Student: What is the target, and where does the binder sit on it?

Tutor: It is structural protein P5 from Morganellaceae, or possibly one domain of it. The site combines helices and loops, and offers both positively and negatively charged side chains. Every structure and outcome here is computed, and nothing about binding has been measured.

Student: The target sequence is: MTRGIRNNNPGNIDHNSANKWQGQLPHDPKIESRFCRFESPEYGIRALMKLLCNYHKKGYQTVAKMIDRWAPTNENNTSAYINGVAKALGVDPHQVMTVDKVTLIGLAKSIIRHENGKQPYSEATFEKAFELL

The starting design, a 74-residue minibinder, is: SEEGRRYLRRFYRVLAQAIEAGRRKGLSEEELEAIRHDFKPFRLGQFNLSPEEARRHREEDLEQLRRALEELRQ

Folding the sequences together gives this model.
Amino acid sequence: MTRGIRNNNPGNIDHNSANKWQGQLPHDPKIESRFCRFESPEYGIRALMKLLCNYHKKGYQTVAKMIDRWAPTNENNTSAYINGVAKALGVDPHQVMTVDKVTLIGLAKSIIRHENGKQPYSEATFEKAFELL
Amino acid sequence: SEEGRRYLRRFYRVLAQAIEAGRRKGLSEEELEAIRHDFKPFRLGQFNLSPEEARRHREEDLEQLRRALEELRQ
């Protein structure tokens, strides 16, 4: 079981004391020193969806822009991430997207697969996370 | 940036060493895959950090990865 799945934080959202996410557990460096921990996967996925919505509001409205803002790495690794997410969604990486339910769930699934090597959650889990927005 | 690129090269070099050490220790492919996904470079885009704070976080993440490597080699 990967770190993100153990933390109920499959997006691997970094802990930031300035942020208080719904369903976030208290930070405990003895358990997890870097990433947020959540009560359940629904809350961790909700936090990922909310972060993507916020990026969209700020003008990061393509797969390329969202991934580059959220997880910038070296150019080769970032390009592979972007292309993998775009392929999973069936969109051009530079196509402007909306943040409707279908798109947000697709983005979340693709990011989770990249972050953990698999996407283990049911459709019901994603729908519940979306309802918590 | 040049500093960011040097950090990333160092990070992935140590991660590759940790994967190899895990393989030598007899970890399963599932366990090796978990290591590949459990250690991520520091992600500045989620924060508004000063350059000094960014360097500190990068150094802390590298130190955690080096500790994991040392444990795998024992």

How does the binder fare with R to E at position 43?

Tutor: That mutation is predicted to be deleterious. Binder R43, in the loop between helices 2 and 3, forms a salt bridge with target E115 and rests against target A71, though it also lies near the like-charged target R34. The mutant cannot be placed reliably on the target, plausibly because glutamate turns the attraction to E115 into repulsion.

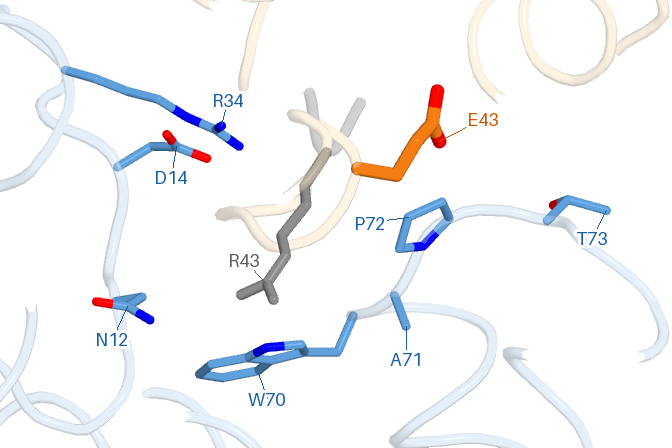
R to E at position 43, with the old side chain in gray, the new one in orange, and target residues including R34, W70 and A71 in blue. The close-ups each come from a single predicted structure, whose polar contacts are dashed; the text goes by what most predictions agree on, which may be fewer bonds.

Student: What about K to Q at position 40?

Tutor: It is inferior to the start by the score. In the same loop, binder K40 makes a salt bridge with target E115 and hydrogen bonds to its backbone. It also packs against target N12 and F35, while its own backbone bonds to target R34. Glutamine is polar but uncharged, which may be why no dependable binding arrangement emerges.

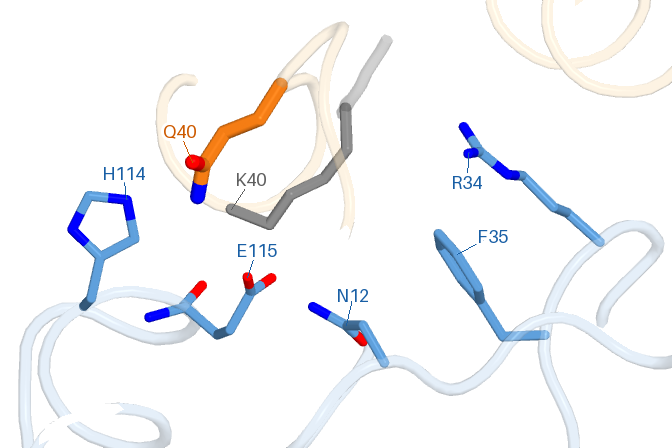
K to Q at position 40, with target N12, R34, F35 and E115.

Student: And R to V at position 43?

Tutor: Valine is predicted to be deleterious, and the binder's placement becomes uncertain. This short hydrophobic side chain removes the like charge near target R34, but cannot pair with target E115. The lost attraction seems to outweigh any relief.

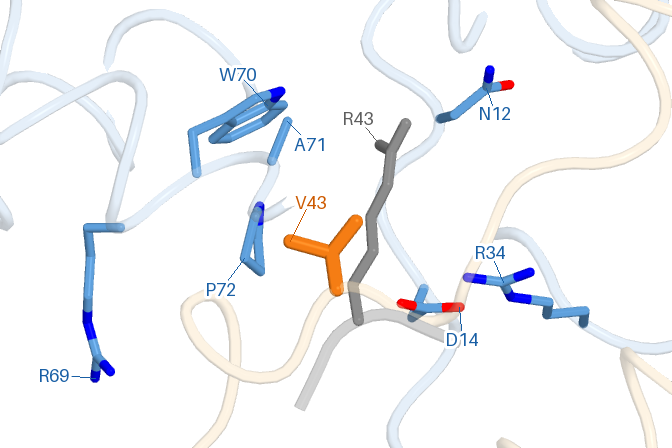
R to V at position 43, near target D14, R34, W70 and A71.

Student: What does H to N at position 37 do?

Tutor: By the score, this mutant is inferior. Binder H37, near the end of helix 2, lies against target E115, N116 and G117. With asparagine there is no trustworthy model of the complex. Perhaps a small amide cannot cover that surface as the ring does.

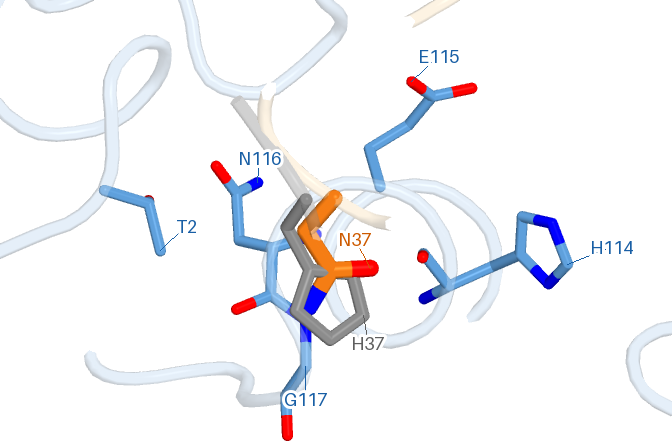
H to N at position 37, beside target E115, N116 and G117.

Student: How about F to L at position 42?

Tutor: It is predicted to be neutral, so the start remains the running best. Either side chain at this loop position only grazes target R34. Elsewhere, binder G45 and Q46 lose hydrogen bonds to target R69 and D14 respectively, and binder D61 loses its salt bridge with R34, all without an evident net cost.

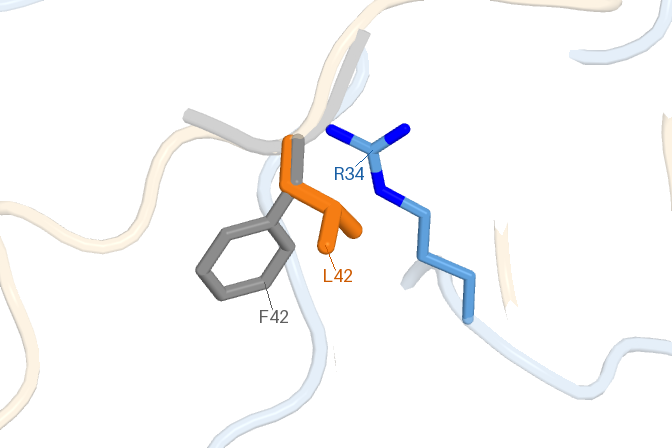
F to L at position 42, with target R34.

Student: What happens with H to S at position 37?

Tutor: This mutation is predicted to be deleterious. As with asparagine, the binder finds no convincing position. Serine is smaller still, and both results suggest that the histidine ring provides useful packing against target E115, N116 and G117.

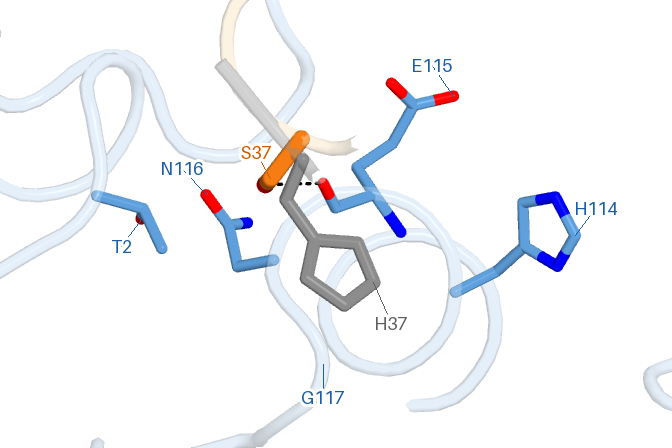
H to S at position 37, near target T2, E115, N116 and G117.

Student: And D to L at position 38?

Tutor: Leucine is inferior by the score. Binder D38, at the end of helix 2, packs against target R3, shares hydrogen bonds with it involving both backbones, and forms a salt bridge with target R6. The mutant has no reliable docking, and a hydrophobic side chain is probably a poor match for this positive patch.

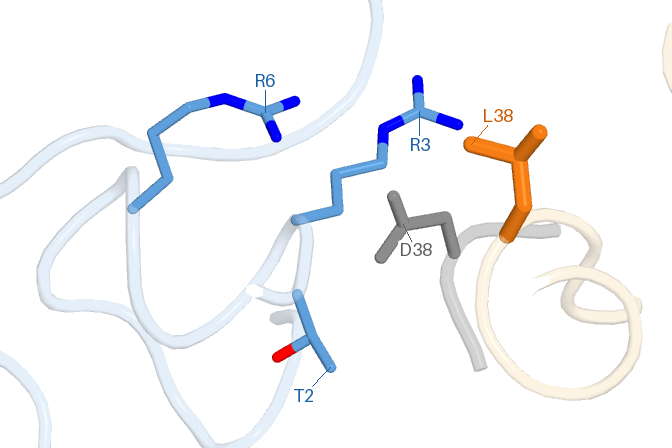
D to L at position 38, with target T2, R3 and R6.

Student: What of R to F at position 43?

Tutor: It is predicted to be deleterious, and the complex is too uncertain to read new contacts from. Phenylalanine offers bulk for packing, but that apparently cannot replace arginine's salt bridge with target E115.

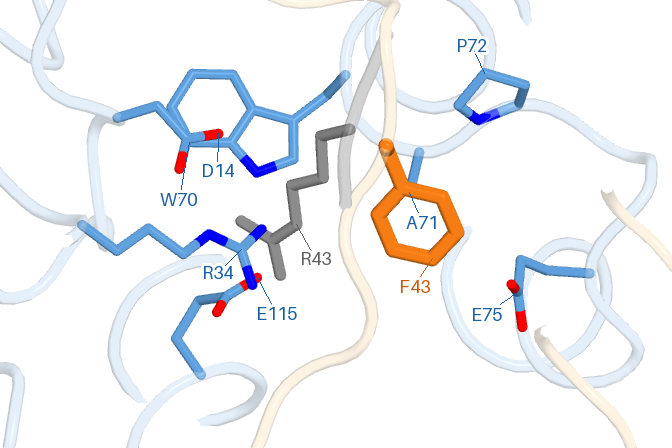
R to F at position 43, among target R34, W70, A71 and E115.

Student: How does F to Y at position 39 compare?

Tutor: It is predicted to be beneficial, and this mutant becomes the running best. Neither residue at this loop position keeps a steady contact with the target, and elsewhere binder F47 stops packing against target H15. Tyrosine adds a hydroxyl group, but the contacts do not explain the gain.

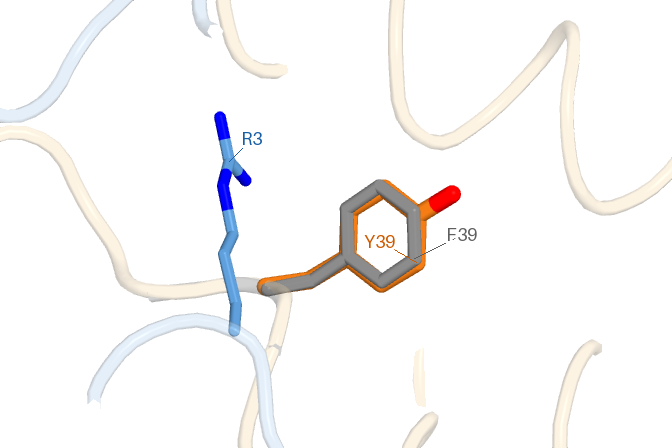
F to Y at position 39, with target R3.

Student: With Y39 in place, what about Y to H at position 12?

Tutor: The score puts it about level with the running best, so Y12 stays. On binder helix 1, tyrosine brushes target T73, N74 and N77. Histidine packs against T73, while binder L8 loses its contact with N74, so the changes may offset each other.

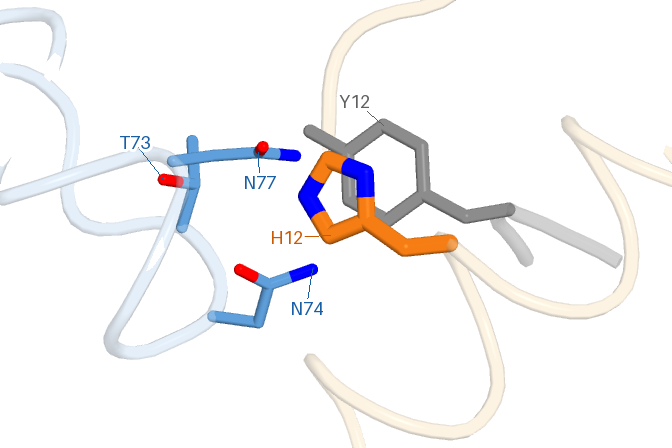
Y to H at position 12, near target T73, N74 and N77.

Student: And R to Y at position 43?

Tutor: That mutant is inferior by the score. Tyrosine settles against target N12, R34 and F35, but the salt bridge with target E115 is gone and the binder shifts. Acidic, small hydrophobic and aromatic replacements all fall short, which points to a need for arginine's positive charge and reach.

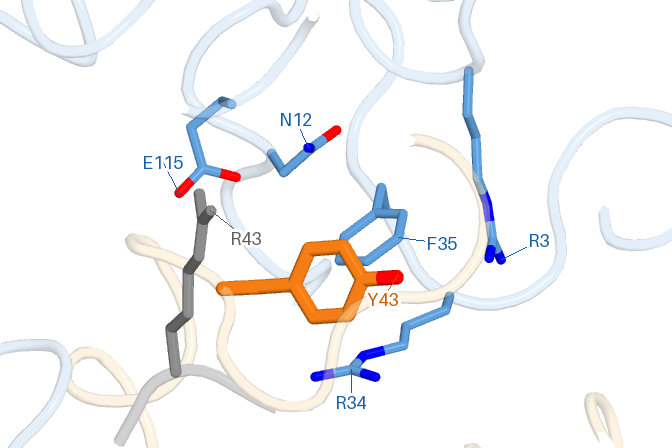
R to Y at position 43, with the old binder laid onto the new pose beside target N12, R34, F35 and E115.

Student: What does K to R at position 40 do?

Tutor: It is predicted to be deleterious. Arginine keeps the salt bridge with target E115 and the backbone bond to target R34, but loses lysine's hydrogen bond to the E115 backbone and its packing against target F35.

The binder also moves. Its F42 gains contacts with target R34 and P72, its P41 loses a backbone bond to R34, and its R43 trades target A71 and the E115 salt bridge for packing against target D14. Charge alone seems insufficient, and the broader guanidinium group may not fit where lysine does.

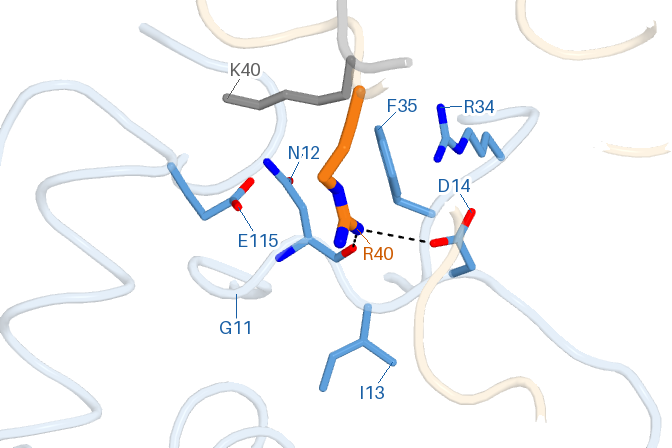
K to R at position 40, among target D14, R34, F35 and E115.

Student: How about Q to E at position 17?

Tutor: This one is predicted to be neutral and is not carried forward. Neither side chain at this helix 1 position touches the target consistently, so the added charge probably has little to act on.

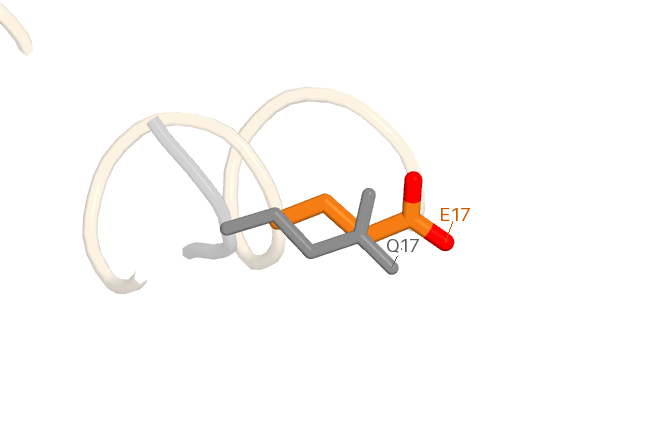
Q to E at position 17, with no target residue close enough to be drawn.

Student: What happens with D to S at position 61?

Tutor: It is far superior by the score, and S61 joins Y39 in the running best. Binder D61, on helix 3, forms a salt bridge with target R34, whereas serine hardly reaches it. Binder H37, F42 and F47 gain packing against target T2, D14 and N19 respectively, and binder R43 no longer sits close to the like charge of R34. Binder L8 and K40 lose packing against target N74 and F35.

One reading is that releasing R34 lets the loop settle more favorably. A salt bridge need not help the interface as a whole.

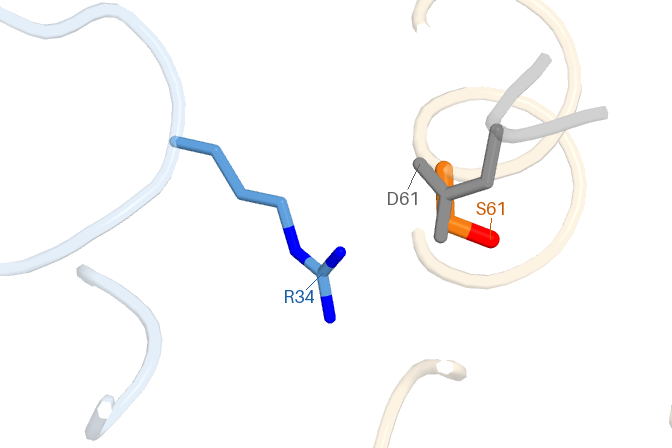
D to S at position 61, with target R34.

Student: And Q to D at position 64?

Tutor: The mutation is predicted to be beneficial and is added to the running best. Binder Q64, on helix 3, hydrogen bonds to target R3 and S33. Aspartate instead forms a salt bridge with R3 and packs against target R34, so its negative charge likely suits these arginines. Meanwhile, binder H57 gains contact with target N16, and binder Q46 loses contact with target W70.

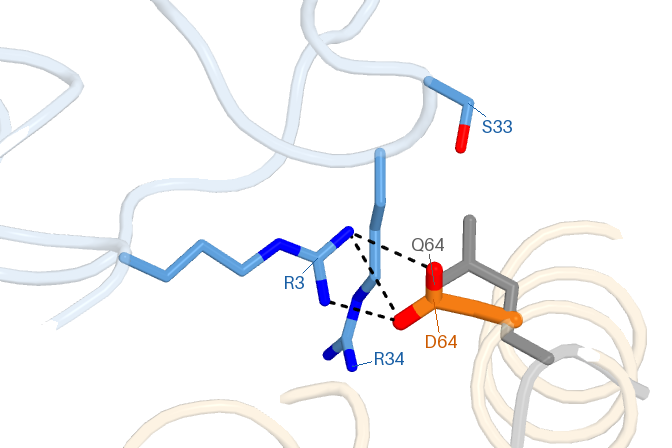
Q to D at position 64, beside target R3, S33 and R34.

Student: What about Y to R at position 12?

Tutor: It is predicted to be neutral, leaving the running best unchanged. In this background, binder Y12 has no lasting target contact. Arginine reaches the backbone of target N74 with a hydrogen bond, but that peripheral contact seems to add little.

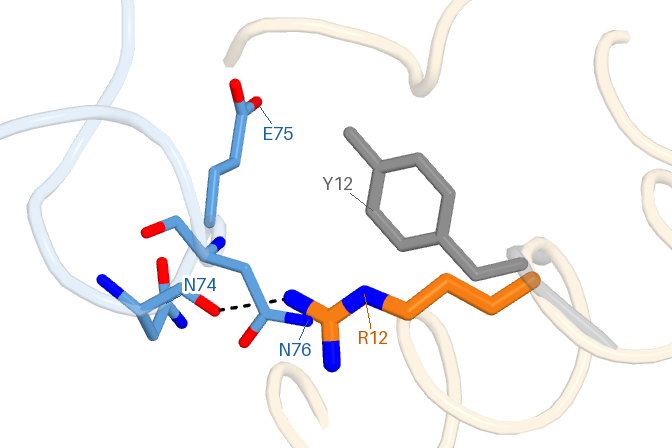
Y to R at position 12, near target N74, E75 and N76.

Student: How does D to Q at position 38 fare?

Tutor: By the score, it is inferior to the running best. Glutamine preserves aspartate's hydrogen bonds and packing with target R3, though binder H37 loses contact with target T2. Since leucine also falls short, a short acidic side chain may suit this positive patch, even though the running best no longer shows the salt bridge with target R6.

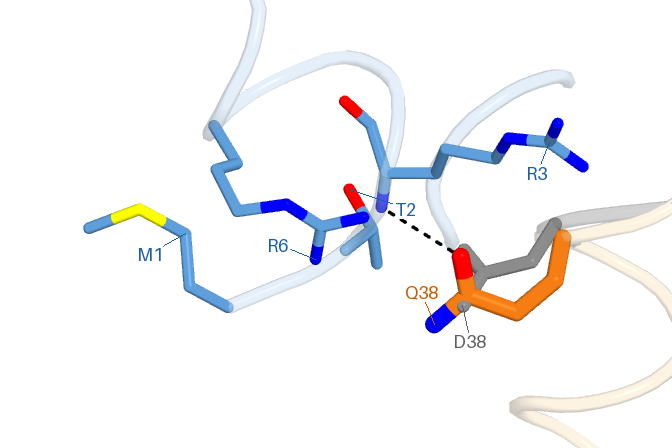
D to Q at position 38, with target T2, R3 and R6.

Student: Which design is best overall?

Tutor: It combines F to Y at position 39, D to S at position 61 and Q to D at position 64. It is far superior to the start by the score, and its interface is predicted with confidence.

Its sequence is: SEEGRRYLRRFYRVLAQAIEAGRRKGLSEEELEAIRHDYKPFRLGQFNLSPEEARRHREESLEDLRRALEELRQ

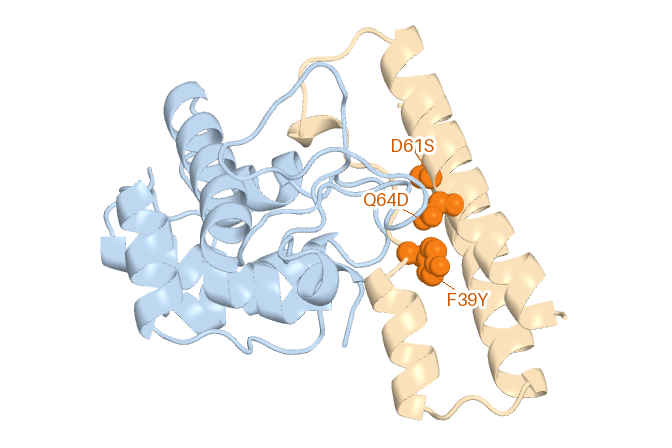
The whole final complex, with the target in pale blue, the binder in pale orange, and side chains that differ from the start as orange spheres.

Student: So what does this target want from a binder?

Tutor: The predictions favor charges matched to each part of the site. Binder K40 and R43 both pair with target E115, while the ring of binder H37 covers target T2 and E115 through G117. Short acidic side chains at binder positions 38 and 64 suit the region around target R3. In the final model, binder F42, Q46 and F47 also pack along the target loop around D14, although leucine serves about as well at 42 in the starting design.

The predictions also prefer small, uncharged serine to aspartate at binder position 61, near target R34, and tyrosine to phenylalanine at 39, for reasons the contacts leave open. Binder positions 12 and 17 tolerate the mutations tried. What the predictions disfavor is removing the charge at 38, 40 or 43, exchanging lysine for arginine at 40, or replacing H37 with a smaller polar residue.